# Questions for a nanobody on a yippee-like protein

The target is a protein yippee-like from Solanoideae, and the sequence shown may be one domain of it. The binder is a nanobody of 116 residues. Nobody has measured binding for anything in this document; every structure and every effect is predicted.

Target sequence: MDKSVGLRGYCCFNCRNIVADHNDIINKEFLGIHEKGRGRAFLFSHAINVVEEPPYYIIMITGPHVVSDILCAECGKNLGWKYQRSFREVNKYKEGKIVLVKYNIIKV

Starting design: QVQLVESGGGLVRTGGSLRLSCAASGSIFGVRPMKWYRQAPGLQREWIATILSSGRPFYASSVEGRFTGSRENEETVYLYLNNLEPEDTAVYYCEVHPPAIGVSYWGQGTQVTVSS

Co-folded model of the target and the binder:
């Protein structure tokens, strides 16, 4: 049975629960500046099997945002965040999008 | 910078109960999800509970029904350990992930020892 050949996804690193589809990636080299090095995250249009925490205000290197923590629904591991609001015009395209940090996920 | 301190561990007999607490201090950035882990000698650290910012808990199947998590306030959560068995003997840790990207903060742990 070869159901995995046409299916590419990402799992929570901790418990292997499926949290994202490869086809939903907007940017493979997201978030490179603040932590040194290139693209430490994926920007996704959608994530599944996650819990969205209440939003909070934060000033990132890109400016002010309102974000929600994104946790694995099975084990609570922090996977990244969702942009709820981005106050600078250059960042508006991020609204509604989800960051999954590469360290927190594994490709399957 | 965040500091986490676990407390409430000790020696109890099989069937006993303990209340663990985790107190966060420093720049915790408001109400954060706080997680409980444990590590028995020679074993990998095991996730056992997550206390969401709302106070709603999630549990690993290994402890569900026996352990109860709760939030007192934005800095402090509890883990109630009930019907303890020798297999629950471990160092219990709490963990907080910073907002956005970063490395999680861990406490030094509190020892729980369950005797038969």

Residues are numbered straight along each chain, not by an antibody scheme. How does the starting design sit? In the model, all three of its loops reach the target. From CDR1, the binder's R32 forms a salt bridge with the target's D69, and P33 rests against E53 and L71. From CDR2, L52 also lies against E53, while S53 hydrogen-bonds to E53 through both its backbone and its side chain. From CDR3, H97 meets N78 and A100 meets W81. This design is the first reference. Each candidate below carries one or more edits to the current reference, and replaces it only if it is predicted to be better.

1. Does A100P make this binder a better binder? In the reference, A100 sits in CDR3 and its small side chain lies against the target's W81. No, the prediction makes it a worse one, and the reference stays. The model gives P100 no placement it can be trusted on, so its contacts are unknown. Proline's rigid ring may suit this loop poorly, but that is only an inference.

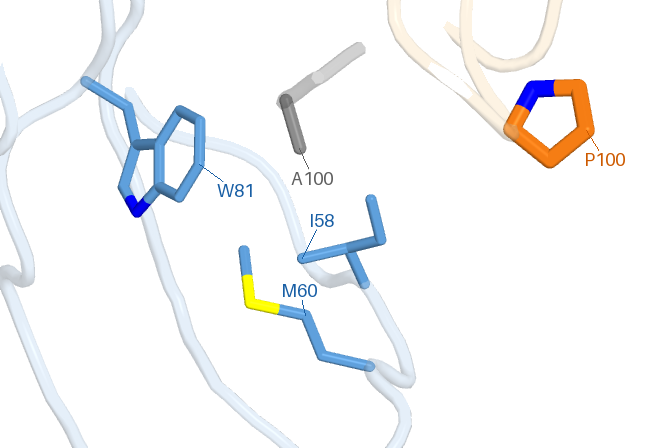
Close-up of A100P laid onto the earlier design's pose, with the old side chain gray, the new one orange, and the target's I58, M60 and W81 blue. Dashes in these pictures mark polar contacts in a single prediction; a bond that most other predictions lack is treated as absent in the text.

2. I'd be much obliged if you could tell me whether I101L improves the affinity of this binder for the target. I101 is the next residue along CDR3, and in the reference it has no lasting contact with the target. Yes, predicted affinity improves, and by a large margin, so this candidate becomes the reference. L101 now packs against the target's I58, and nearby P98 gains a contact with Y56. The likely reason is that leucine, the same size as isoleucine but branched differently, can bring its greasy end to another greasy side chain.

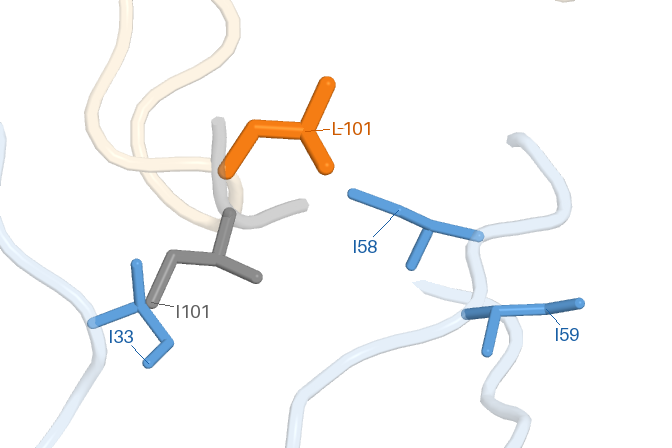
Close-up of I101L, the old binder laid onto the new pose, with the target's I33, I58 and I59.

3. Does the F58P variant still hold onto the target as well as before? F58 is in CDR2, and in the reference its ring covers a run of four target residues: A73, E74, C75 and G76. No, it is predicted to hold on far less well, and the reference stays. P58 has no reliable placement in the model, so what it touches is unknown. It is fair to infer that proline, smaller and without an aromatic ring, cannot cover the same stretch.

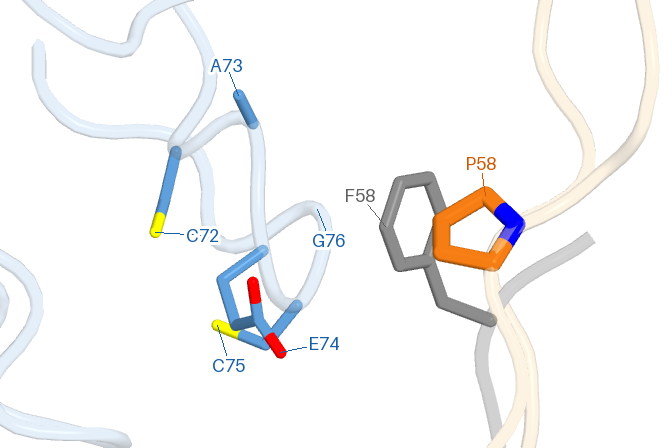
Close-up of F58P, with the target's C72, A73, E74, C75 and G76.

4. Does the trio R32I, F58T and P98I leave the binding affinity of the binder intact? In the reference, R32 has its salt bridge with D69 and also packs on Y56, F58 covers A73 through G76, and P98 leans on Y56. No, predicted affinity drops steeply, and the reference stays. I32 has no lasting contact, T58 keeps only C75, touching it and hydrogen-bonding to its backbone, and I98 still leans on Y56. Isoleucine carries no charge, so the salt bridge to D69 has to go; how much of the drop that explains, with three edits made together, is open.

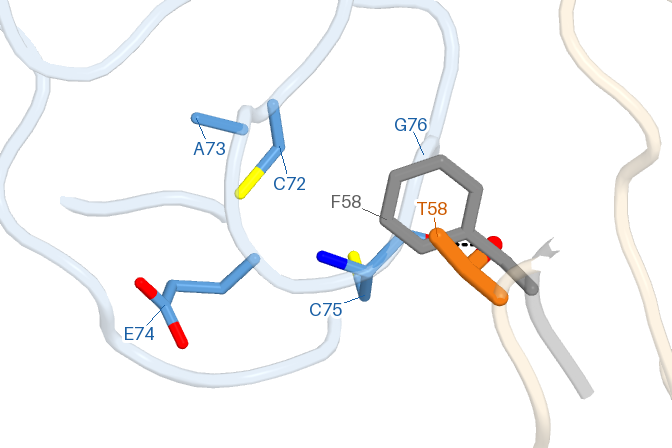
Close-up of F58T, with the target's C72, A73, E74, C75 and G76.

5. Will F58I let the binder engage the target more strongly? This is the same CDR2 position, now edited alone, and F58 still spans A73, E74, C75 and G76 in the reference. No, less strongly, by the prediction, though the loss is plain rather than large. The reference stays. I58 keeps its contact with C75 and loses the other three. Isoleucine is greasy too, so the likely shortfall is its size and the missing flat ring.

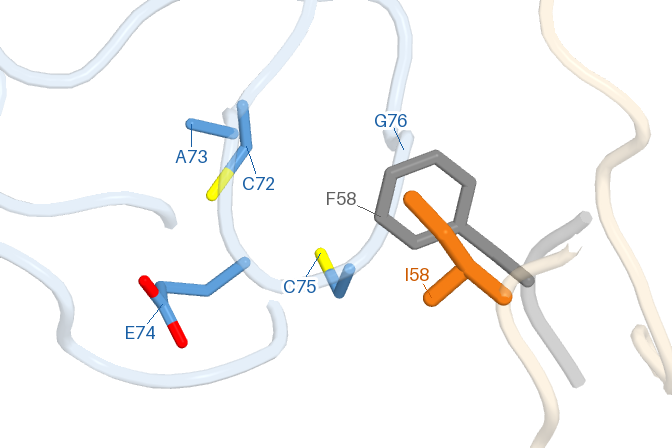
Close-up of F58I, with the target's C72, A73, E74, C75 and G76.

6. Does the combination I28L, S53Y and R56L make this binder a better binder? I28, in CDR1, has no lasting contact in the reference. In CDR2, S53 hydrogen-bonds to E53 through backbone and side chain and touches P54, while the side chain of R56 hydrogen-bonds to the backbone of A73. No, it is predicted to be a much worse one, and the reference stays. None of the three new residues is placed reliably, so the contacts explain neither the loss nor which edit is to blame.

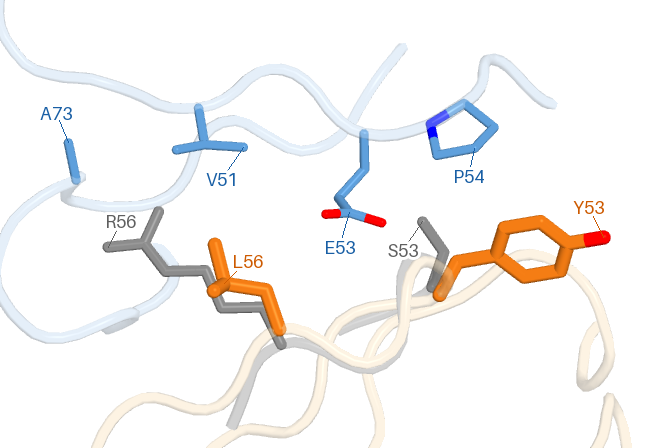
Close-up of S53Y and R56L, with the target's V51, E53, P54 and A73.

7. I'd be much obliged if you could tell me whether I28P, F29Y and H97Y, made together, improve the affinity of this binder for the target. In the reference, I28 touches nothing lasting, its CDR1 neighbor F29 packs on Y56, and H97 in CDR3 packs on E35 while its backbone hydrogen-bonds to N78. Yes, predicted affinity improves greatly, and this candidate becomes the reference. P28 still touches nothing lasting, Y29 still packs on Y56, and Y97 now packs on N78. A100 also gains a contact with V67. The larger aromatic ring of Y97 may help, but the three edits cannot be told apart here.

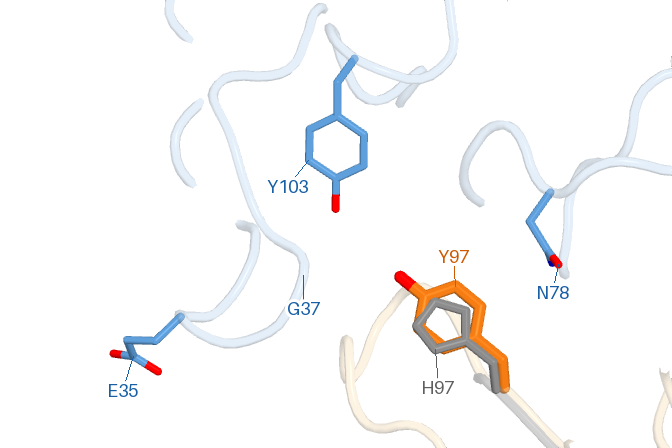
Close-up of H97Y, with the target's E35, G37, N78 and Y103.

8. Does the P57T variant still hold onto the target as well as before? P57 lies in CDR2, right beside F58, yet has no lasting contact of its own in the reference. Yes, just as well, by the prediction; the two are about level, and the reference stays. T57 touches nothing lasting either. Elsewhere L52 gains a contact with V51 and A100 loses the one with V67. A side chain that does not meet the target probably has little to win or lose.

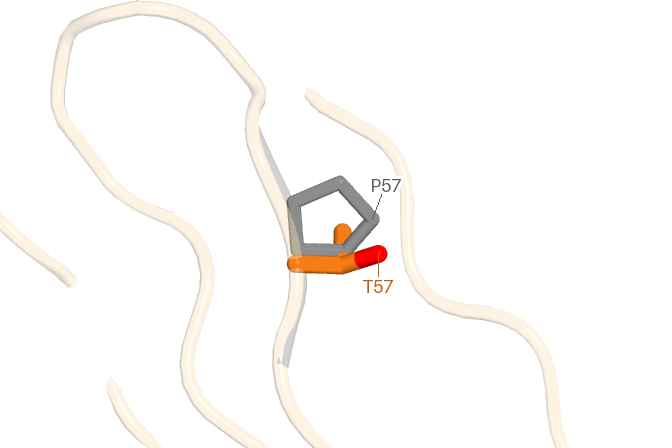
Close-up of P57T, with no target residue near enough to be drawn.

9. Does K35Y leave the binding affinity of the binder intact? K35 is at the end of CDR1, and in the reference it hydrogen-bonds to N78. No, predicted affinity actually increases, by a plain margin, and this candidate becomes the reference. Y35 keeps a hydrogen bond to N78 and also packs on N78 and L71. Around it, T50 now touches G76 and hydrogen-bonds to its backbone, and P99 reaches N78, while R56 gives up its hydrogen bond to A73. The likely gain is that tyrosine offers an aromatic surface as well as a polar group.

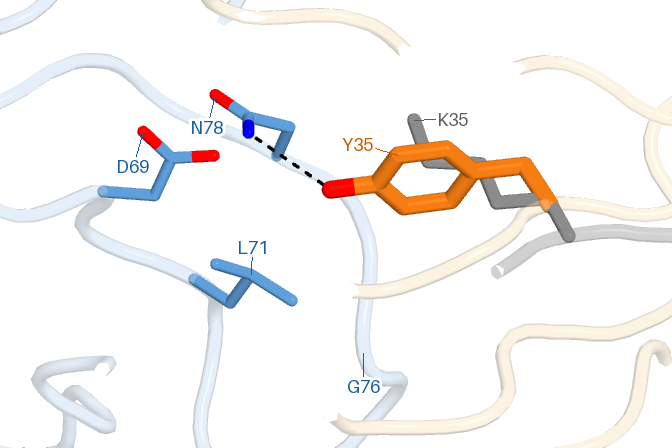
Close-up of K35Y, with the target's D69, L71, G76 and N78.

10. Will Y29W, T50H and S104Y together let the binder engage the target more strongly? In the reference, Y29 packs on Y56 and I58, T50 packs on G76 and hydrogen-bonds to its backbone, and S104, late in CDR3, hydrogen-bonds to E35. No, far less strongly, the prediction says, and the reference stays. W29 keeps Y56 but not I58, H50 keeps both contacts with G76, and Y104 loses E35, coming only marginally near the target's R38. Y35 loses N78 altogether, and L52 moves from E53 to L71, though R56 regains its bond to A73. The lost contacts fit the result but cannot single out one edit.

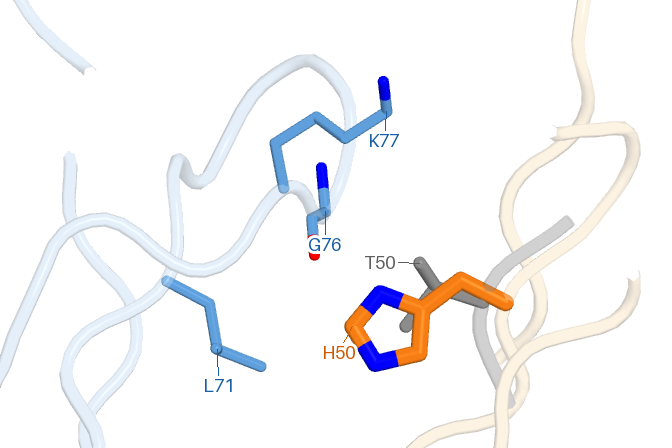
Close-up of T50H, with the target's L71, G76 and K77.

11. Does S104L make this binder a better binder? Here position 104 is edited alone; in the reference, S104 hydrogen-bonds to E35. No, the prediction makes it a much worse one, and the reference stays. L104 still lies against E35, but without the hydrogen bond. There are knock-on changes: Y29 loses I58, Y35 no longer packs on N78, and T50 loses its bond to G76, while P33 gains L71 and the binder's Y37 gains a bond to K77. Leucine's greasy side chain cannot hydrogen-bond to a charged glutamate, which is probably part of the cost.

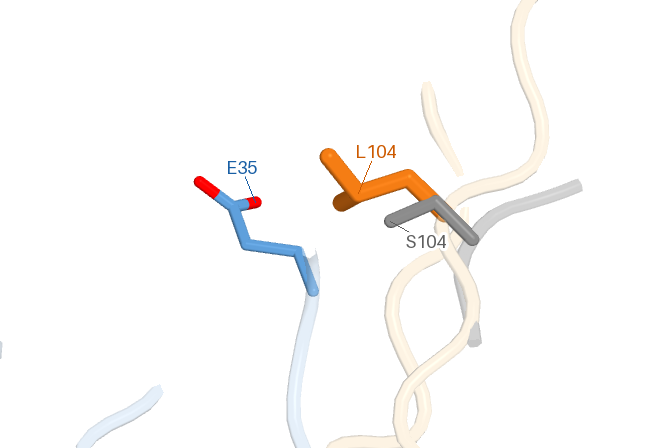
Close-up of S104L, with the target's E35.

12. I'd be much obliged if you could tell me whether G102Y improves the affinity of this binder for the target. G102 is in CDR3 and has no side chain to offer; in the reference, its backbone hydrogen-bonds with the backbone of E35. No, predicted affinity drops, plainly, and the reference stays. Y102 packs on I33, and the backbone bond to E35 is gone. A bulky side chain probably leaves too little room for that close approach.

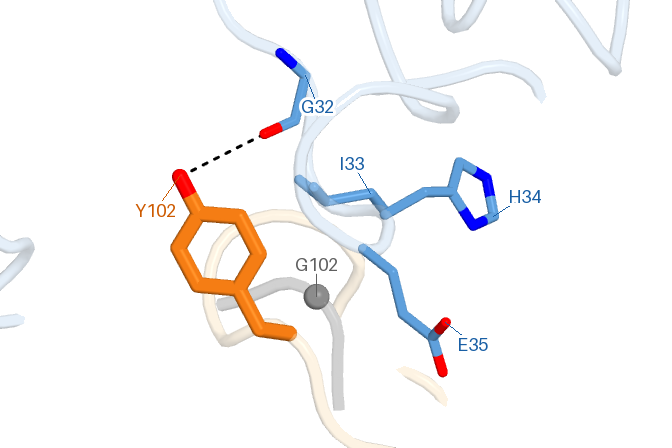
Close-up of G102Y, with the target's G32, I33, H34 and E35.

13. Does the variant with Y35K, F58N and L101I still hold onto the target as well as before? In the reference, Y35 packs on L71 and N78 and hydrogen-bonds to N78, F58 covers E74, C75 and G76, and L101 packs on I58. No, it is predicted to hold on far less well, and the reference stays. The model places none of the three new residues reliably, so the contacts cannot divide the loss among them.

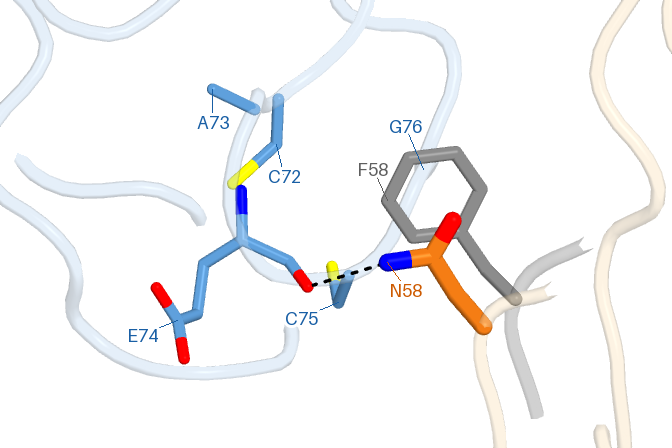
Close-up of F58N, with the target's C72, A73, E74, C75 and G76.

14. Does Y97N leave the binding affinity of the binder intact? In the reference, Y97 in CDR3 packs on N78. No, predicted affinity drops by a large margin, and the reference stays. N97 only hydrogen-bonds to N78 through its backbone. The loss spreads to CDR1, where Y35 loses both its packing on N78 and its hydrogen bond to it, and Y29 loses I58. Asparagine is small and polar, so it probably cannot replace the tyrosine ring against N78.

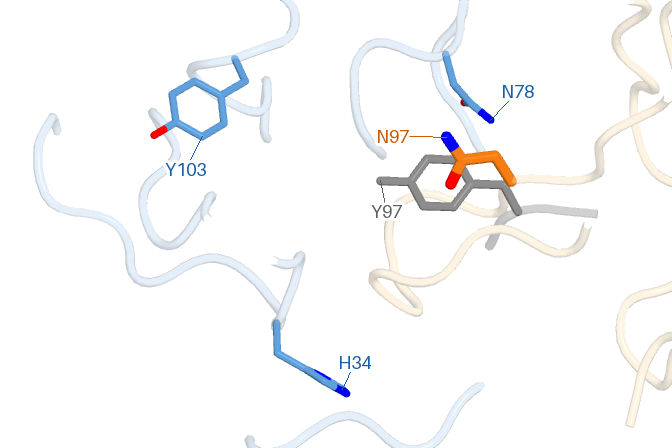
Close-up of Y97N, with the target's H34, N78 and Y103.

15. Will Y29V let the binder engage the target more strongly? In the reference, Y29 in CDR1 packs on Y56 and I58. No, less strongly, by the prediction, and plainly so; the reference stays. V29 has no lasting contact with the target. Valine is greasy but short and has no ring, so it likely fails to reach what tyrosine covers.

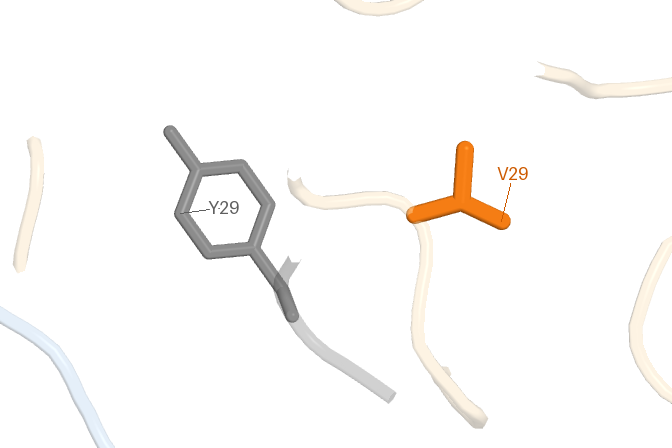
Close-up of Y29V, the old binder laid onto the new pose, with no target residue near enough to be drawn.

16. Does F58L make this binder a better binder? F58, in CDR2, packs on E74, C75 and G76 in the reference. No, it is predicted to be a much worse one, and the reference stays. L58 holds only C75. Y35 swaps its contacts with N78 for contacts with G76, R32 loses Y56, and P33 gains L71. Leucine is about as greasy as phenylalanine, so the missing aromatic ring is the likelier fault.

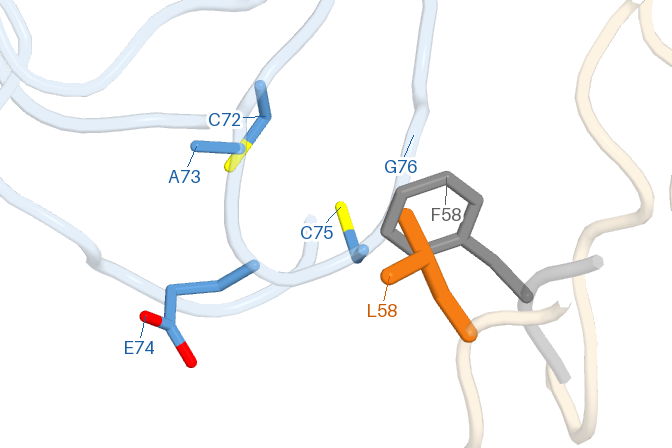
Close-up of F58L, with the target's C72, A73, E74, C75 and G76.

So which design comes out on top? It is the reference set by K35Y, which differs from the start by I28P, F29Y, K35Y, H97Y and I101L, and is predicted to bind far better than the start.

Final design: QVQLVESGGGLVRTGGSLRLSCAASGSPYGVRPMYWYRQAPGLQREWIATILSSGRPFYASSVEGRFTGSRENEETVYLYLNNLEPEDTAVYYCEVYPPALGVSYWGQGTQVTVSS

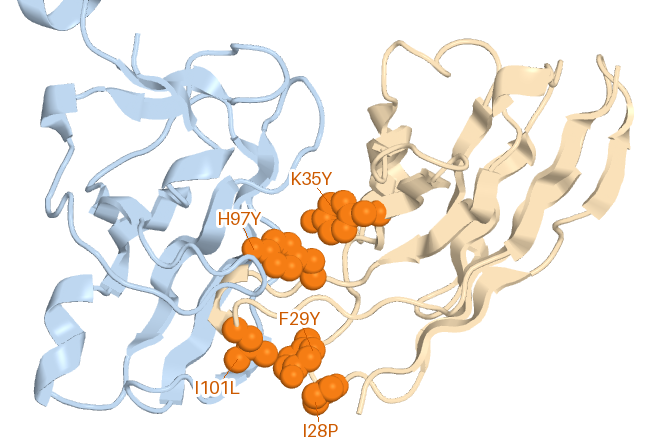
The whole final complex, target pale blue and binder pale orange, with the side chains that differ from the start as orange spheres.

What, then, does this target want from a binder? The predictions favor an aromatic side chain at three places above all. At 58, phenylalanine covers the loop E74 to G76, and leucine, isoleucine and proline each do worse alone; threonine and asparagine fail only in company. At 35, tyrosine beats lysine by both packing on N78 and bonding to it. At 97, tyrosine lies against N78 and asparagine is a poor substitute; its advantage over histidine is less certain, as that edit came with two others. Tyrosine also suits 29, against Y56 and I58, where valine falls short.

CDR3 asks for more exact fits. Leucine at 101 meets I58 and is favored over isoleucine. Position 100 favors a small alanine over proline, 102 favors glycine for its backbone bond to E35, and 104 favors serine, whose small polar side chain bonds to E35.

Some advice must stay tentative. Keeping R32 opposite D69 makes sense on charge, and S53 opposite E53 looks useful, but both were edited only in company. Position 57 seems free to vary between proline and threonine. What to avoid, by these predictions, is trading the ring at 58 for an aliphatic side chain, putting bulk at 102, or putting a greasy side chain at 104.